# Reshaping a minibinder's helical face, mutant by mutant

Our starting design was a minibinder of 86 residues that laid its second and third helices against 2-C-methyl-D-erythritol 2,4-cyclodiphosphate synthase from Clostridium botulinum. Every structure and binding outcome here was computed rather than measured.

The target: MRIGLGYDVHKLVENRPLIIGGVTIPHDKGLLGHSDADVLVHAIMDALLGAAALGDIGKHFPDSDKNFKNISSLLLLSKVKDLINKEGYKIVNIDCTIIAQKPKMLYHIDAMKKNICKCLKLDNNMLNIKATTEEGLGFTGKEEGISANAICLLD

The starting design: GREERVERIFEDLKKEAPEFGLSNILLYAVALFILQLMEDAEDLDVDEQEEKVVETFTDFYKDEKGEKAKKMLQAFIKVIKRAVNQ

The two are predicted to dock like this:
Amino acid sequence: MRIGLGYDVHKLVENRPLIIGGVTIPHDKGLLGHSDADVLVHAIMDALLGAAALGDIGKHFPDSDKNFKNISSLLLLSKVKDLINKEGYKIVNIDCTIIAQKPKMLYHIDAMKKNICKCLKLDNNMLNIKATTEEGLGFTGKEEGISANAICLLD
Amino acid sequence: GREERVERIFEDLKKEAPEFGLSNILLYAVALFILQLMEDAEDLDVDEQEEKVVETFTDFYKDEKGEKAKKMLQAFIKVIKRAVNQ
Repeated sequence: MRIGLGYDVHKLVENRPLIIGGVTIPHDKGLLGHSDADVLVHAIMDALLGAAALGDIGKHFPDSDKNFKNISSLLLLSKVKDLINKEGYKIVNIDCTIIAQKPKMLYHIDAMKKNICKCLKLDNNMLNIKATTEEGLGFTGKEEGISANAICLLD
Repeated sequence: GREERVERIFEDLKKEAPEFGLSNILLYAVALFILQLMEDAEDLDVDEQEEKVVETFTDFYKDEKGEKAKKMLQAFIKVIKRAVNQ
């Protein structure tokens, strides 16, 4: 059995949609990135790649490759699933935390789980998503960015 | 299908809320959220679906303060009620 850890952060900017876990969330700002900047999906990808000792998202999907510009992060997640399966691993479970002062994530968590579990071919109880604020502290608490952590177990 | 439904909700939001200065990016995200809430409650009868969608949507915006935010929420609720009852 192998564990992996992923962490990602994206800056909140005007004039972009906010996409987390494949869900478009009403908000005045969205996350900046080369892809759709889905911070939760990216954290999960890095956890899976880490557990398989395959490096990180930047190794497999570099920002310099224009084929990945504005691509859905759920599509990239499917590619990561194929990579770890090719190495002979299967996902046992995944636990995640979204760190955001605003907007509230609670109302979108079930939709995020549906999107990610469909992508990874997981039963709903193999993925847990939590959300927390930063109590108004630091860049997440001051609404400058959103971050996410993920941990996974592979077998 | 689903694209046609979200576009109808989006156009209705634009008609109900022109004075609030909301971006098309935001209004489209609101339309997607309304449609998702309707889909999550699709097994309820229409009256229960409407109540559930309105309750969840209102709770999402409960921390937005001020007279403008209150009027904006009421406009969105009108759109929700029309969308559920179609």

The binder's helix 2 ran along target loops, with Leu26, Ala29, Val30 and Phe33 gathered around the target's Pro26. From helix 3, Thr56, Asp59 and Phe60 met the target's Tyr107, and the binder loop that followed passed the target's Lys104. Each mutant was made from the best design so far, the working design, and compared with it.

## F33M+D40E

We began on helix 2, where Phe33 lay against the target's Pro26, Tyr107 and His108, and Asp40 had no lasting partner. There was reason to expect that F33M+D40E made binding neither stronger nor weaker, so we kept the starting design.

The methionine lost the target's Tyr107, the glutamate only grazed the surface, and the binder's Gln36 gained a hydrogen bond to the target's His108. A flexible hydrophobic side chain apparently did much of the ring's job.

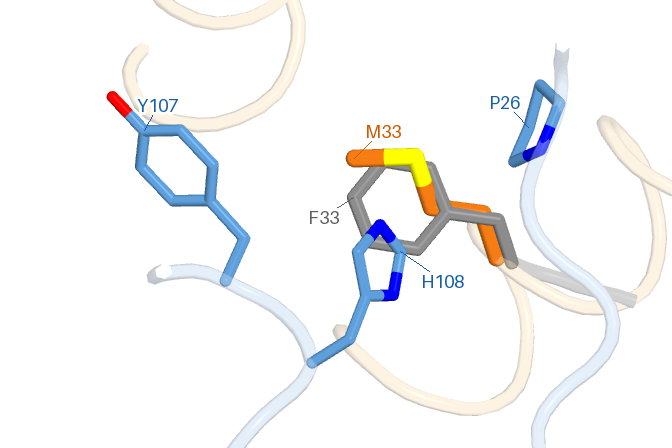
F33M beside the target's Pro26, Tyr107 and His108, with the old side chain gray, the new one orange and target residues blue. Only one of the repeated predictions is pictured each time, with dashes for its possible hydrogen bonds; the text counts only contacts that most of the models share.

## D59W

On helix 3, Asp59 rested against the target's Tyr107 and hydrogen-bonded to it through both backbone and side chain. The D59W mutant's affinity was estimated to be far lower than the working design's, and it was dropped.

Tryptophan still engaged that tyrosine, but the backbone bond moved to the target's Lys104, and the binder's Phe60 came away from the target's Pro26, Pro103 and Tyr107. The bulky indole probably unseated its neighbor.

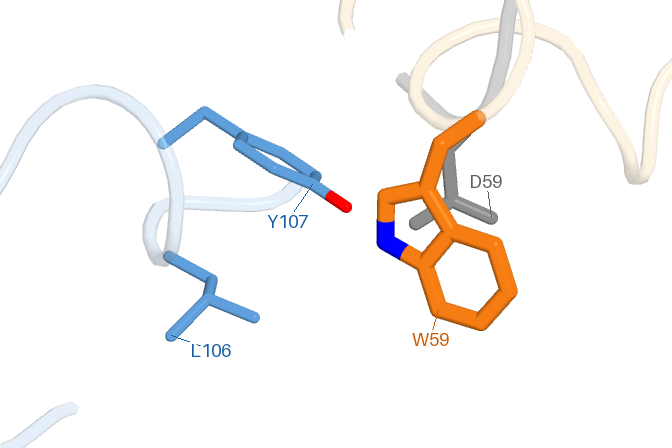
D59W with the target's Leu106 and Tyr107.

## I25V+A29F+L32T+D63Y

Along helix 2, Ile25 covered the target's Asn15, Arg16 and Pro17, Ala29 met its Pro26, and Leu32 its Thr24. In the binder's loop, Asp63 formed a salt bridge with the target's Lys104. With these four positions modified, predicted affinity fell sharply, and nothing was kept.

The binder could no longer be placed reliably. A large ring in alanine's small space may have disrupted the fit, but no single mutation could be blamed.

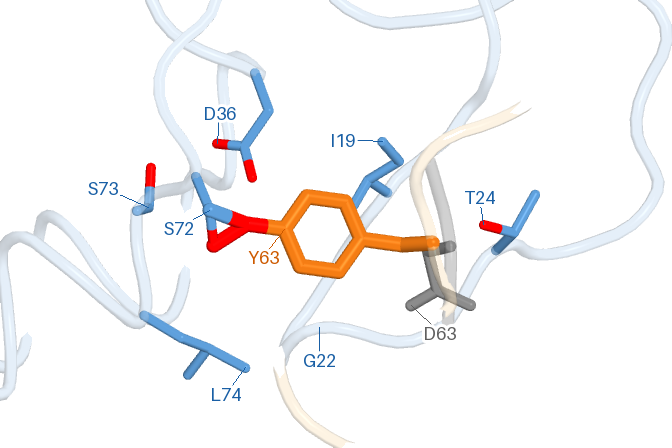
D63Y, with the old binder laid onto the new pose, and the target's Ile19, Gly22, Thr24, Asp36, Ser72, Ser73 and Leu74.

## L26Y+F33Y+F60Y+K62E

The binder's Leu26 touched the target's Pro26 and His27. Its Phe33 and Phe60 shared the target's Pro26, Tyr107 and His108, the latter ring also reaching Pro103, while its Lys62 faced a like charge, the target's Lys104. Carrying all four mutations, the binder was predicted to bind about as before, and the working design stood.

The new Tyr60 hydrogen-bonded to the target's His108 and Pro26 backbone, and the new Glu62 paired with the target's Lys104. Losses may have offset these gains: binder positions 26 and 33 gave up some packing, and Asp59 lost a hydrogen bond to the target's Tyr107.

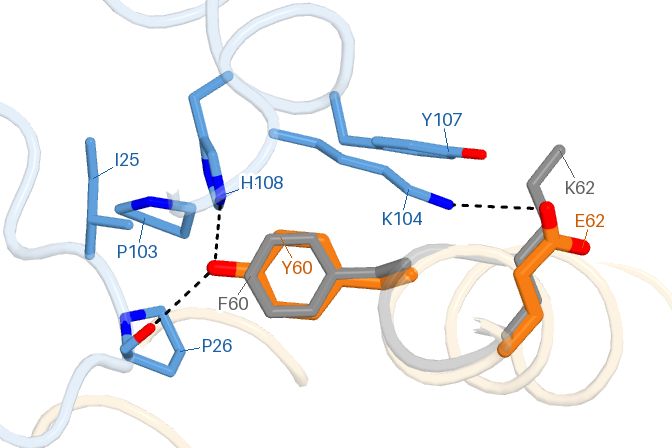
F60Y and K62E among the target's Ile25, Pro26, Pro103, Lys104, Tyr107 and His108.

## L32D+F60Y+Y61F+N85H

In the binder, Leu32 leaned on the target's Thr24, Phe60 sat between the target's prolines and aromatic rings, Tyr61 brushed the target's Pro26, and Asn85 on helix 4 made no regular contact. In predicted binding, this mutant was essentially unchanged, and it was set aside.

The binder's Tyr60 made the same hydrogen bonds again, but its Asp32 scarcely reached the target and its Asp63 lost the salt bridge. Gains and losses plausibly cancelled.

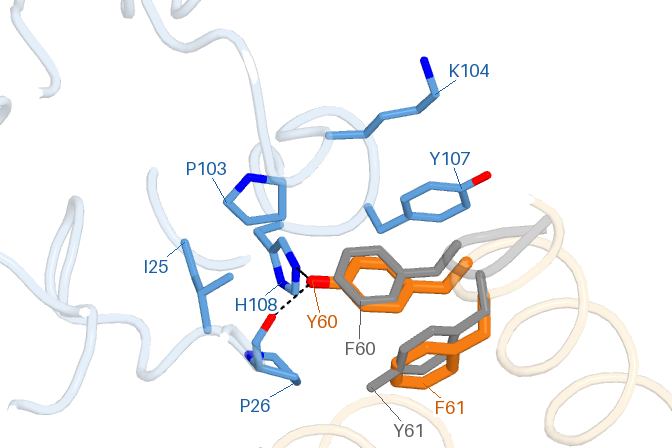
F60Y and Y61F with the target's Ile25, Pro26, Pro103, Lys104, Tyr107 and His108.

## L26S

Here only the binder's Leu26 changed, where helix 2 met the target's Pro26 and His27. There was reason to expect weaker binding from L26S, so leucine stayed.

Serine found a hydrogen bond to the backbone of the target's His27 but surrendered the packing. That suggested that covering this loop mattered more than adding a polar bond, for which water competes.

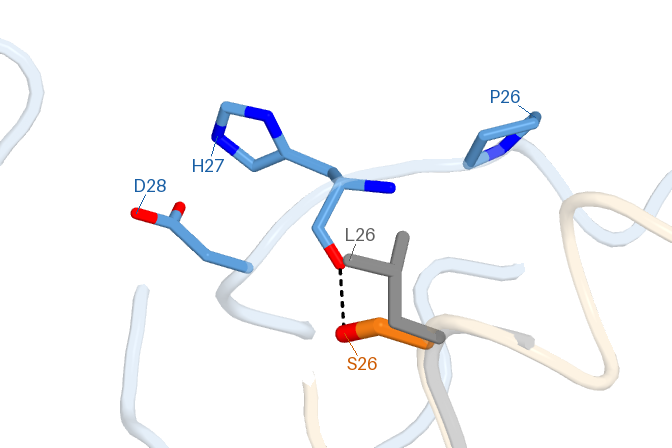
L26S beside the target's Pro26, His27 and Asp28.

## D63Y

The loop mutation D63Y then appeared alone, replacing the aspartate that paired with the target's Lys104. Its affinity was estimated to be lower than the working design's, and it went no further.

Tyrosine lay against the lysine without answering its charge. The binder's Thr56 also lost the target's Tyr107, and its Phe60 lost the target's Pro103. Since the salt bridge had vanished earlier at no net cost, this wider loosening may have contributed.

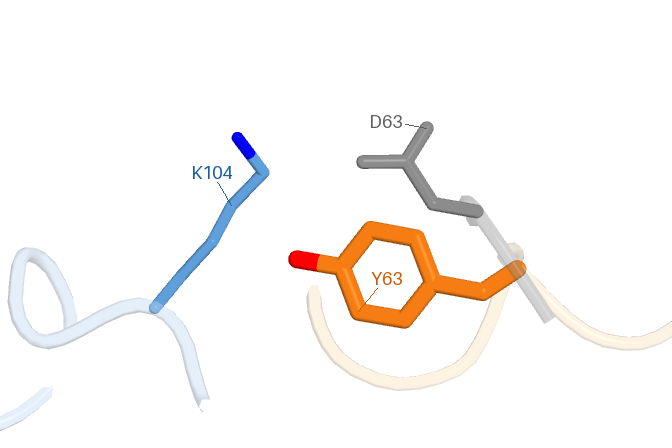
D63Y with the target's Lys104.

## L26Y

Back on helix 2, tyrosine alone replaced Leu26 over the target's Pro26 and His27. Through this mutation, predicted affinity rose slightly, and L26Y entered the working design.

The partners were the same as before, so the contacts offered no clear explanation. Perhaps a flat ring covered proline and histidine a little better.

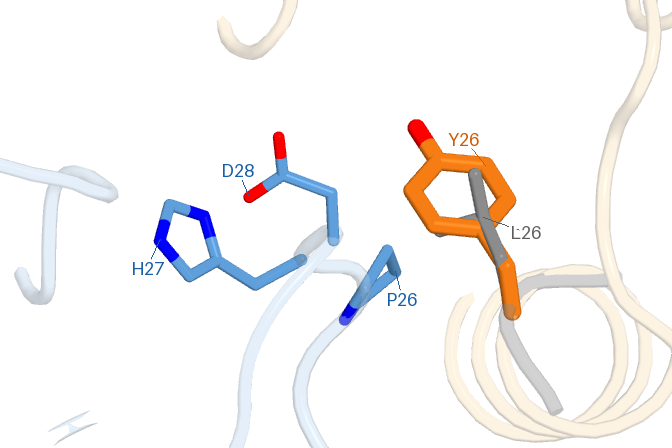
L26Y beside the target's Pro26, His27 and Asp28.

## F33R+D59M

The binder's Phe33 spanned the target's Pro26, Tyr107 and His108, and its Asp59 hydrogen-bonded to that same tyrosine. With F33R+D59M, the binder was expected to bind far less readily, and both mutations were discarded.

No dependable bound arrangement emerged. Putting a charge among those rings and removing the aspartate's hydrogen bond could each have been costly.

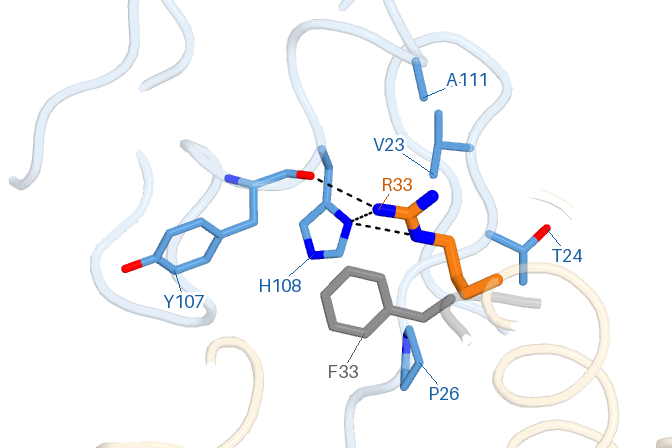
F33R among the target's Val23, Thr24, Pro26, Tyr107, His108 and Ala111.

## I9L+K15E+D59E+K71E

Ile9 and Lys15 on the binder's helix 1, and Lys71 on helix 4, had no consistent target contacts, whereas its Asp59 held the target's Tyr107. As for binding, this mutant was modelled as impaired, and we left it behind.

The new Glu59 made a backbone hydrogen bond to that tyrosine but lacked the side-chain bond, and the binder's Phe33 slipped off the same ring. Glutamate may simply have been too long, though the other mutations could have contributed.

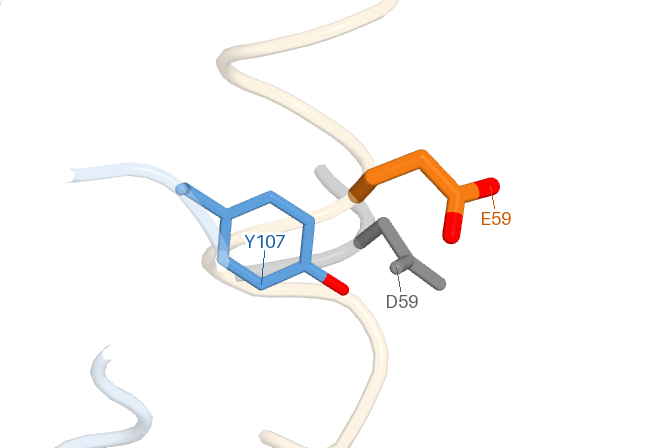
D59E with the target's Tyr107.

## Q36M+D59F

In the working design, Gln36 on helix 2 touched the target's Ala111 and hydrogen-bonded to its Tyr107 backbone, while the binder's Asp59 also bonded to that tyrosine. There was reason to expect much weaker binding from Q36M+D59F, so neither was retained.

The binder's position became too uncertain to read contacts. Both mutations traded polar groups for hydrophobic ones, which presumably left the tyrosine short of partners.

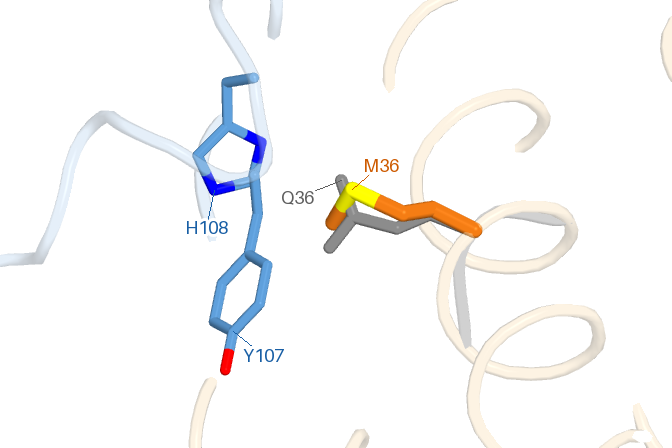
Q36M, with the old binder laid onto the new pose, and the target's Tyr107 and His108.

## F60I+K62E

The binder's Phe60 sat against the target's Pro26, Pro103 and Tyr107, and its Lys62 still lay near the target's Lys104. This mutant's affinity was estimated to be slightly higher than the working design's, and both mutations were carried forward alongside L26Y.

Isoleucine kept only the tyrosine contact, and glutamate found no stable partner. Relief of charge repulsion may have outweighed the lost packing, although neither mutation was tested alone.

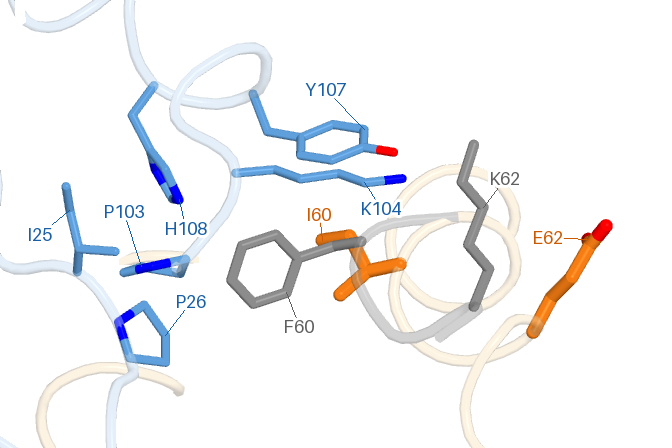
F60I and K62E among the target's Ile25, Pro26, Pro103, Lys104, Tyr107 and His108.

## K15E+Y26D+I60Y+E64R

The binder's Tyr26 covered the target's Pro26 and His27, and its Ile60 met the target's Tyr107. Its Lys15 and loop residue Glu64 had no regular partners. Once these four were mutated, computed affinity fell steeply, and the working design stayed.

The new Tyr60 made its familiar hydrogen bonds, and the new Arg64 paired with the target's Asp28. But the binder's Asp26 hardly reached the target, and its Ile25 lost the target's Asn15 and Arg16. That end of helix 2 seemed to have loosened, consistent with the cost of serine at position 26.

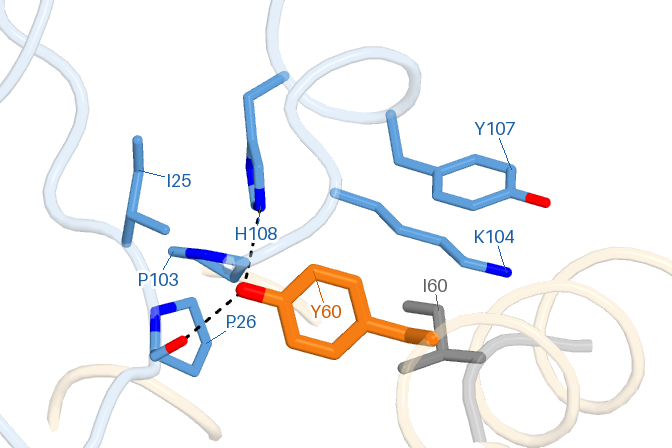
I60Y with the target's Ile25, Pro26, Pro103, Lys104, Tyr107 and His108.

## V46P+T56I+I60Y+E64R

On helix 3, Thr56 skimmed the target's Tyr107 and Ile60 rested on it, while the binder's Val46 and Glu64 made no lasting contact. Bearing these mutations, the binder was predicted to bind more readily, and all four were kept.

The new Ile56 settled against the target's Tyr107, Tyr60 hydrogen-bonded to the target's His108 and Pro26 backbone, and Arg64 bridged to the target's Asp28. The proline found no partner. The target's Lys104 exchanged the binder's Asp63 for Asp59 and Glu62. Since the previous mutant also carried I60Y+E64R, these bonds probably paid off only with the surrounding packing in place, though no mutation was isolated.

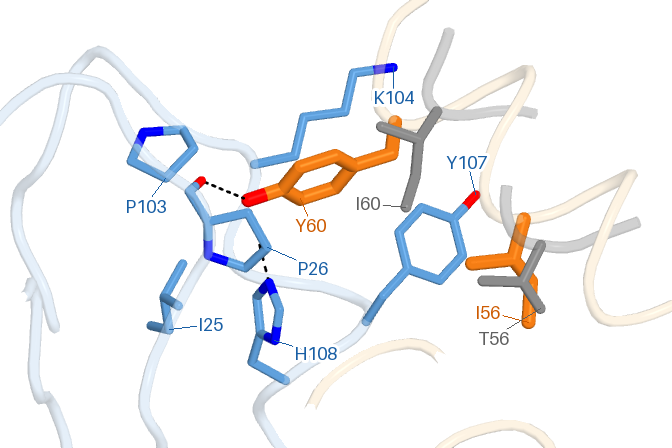
I60Y and T56I among the target's Ile25, Pro26, Pro103, Lys104, Tyr107 and His108.

## L26Y+V46P+T56I+F60Y+K62E+E64R

That mutant was the best overall. Its predicted binding was far better than the starting design's, with moderate confidence in the modelled interface.

The final design: GREERVERIFEDLKKEAPEFGLSNIYLYAVALFILQLMEDAEDLDPDEQEEKVVEIFTDYYEDRKGEKAKKMLQAFIKVIKRAVNQ

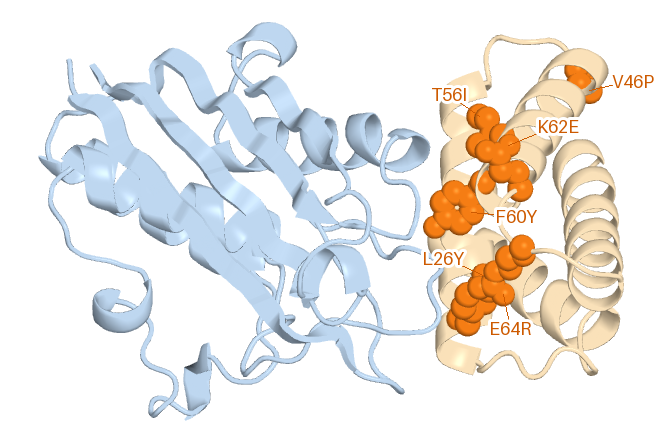
The whole final complex, with the target pale blue, the binder pale orange and side chains that differ from the start as orange spheres.

So what did this target want? On the binder's helix 2, the predictions favored a largely hydrophobic face at positions 25, 26, 29, 30, 32 and 33, centered on the target's Pro26. Binder position 26 suited a large side chain, with tyrosine slightly ahead of leucine. Position 33 kept phenylalanine, though methionine and tyrosine were tolerated in combinations.

On helix 3 and its loop, they favored aspartate at 59, and together a hydrophobic isoleucine at 56, a hydrogen-bonding tyrosine at 60, acids at 62 and 63 near the target's Lys104, and arginine at 64 opposite its Asp28.

They disfavored small polar residues at binder position 26, tyrosine at 63, and every mutant that replaced Asp59. Phenylalanine at 29, arginine at 33 and methionine at 36 remained suspect, each seen only within a poorly faring combination. Above all, they favored adding polar bonds while keeping helix 2 packed against the target's loops.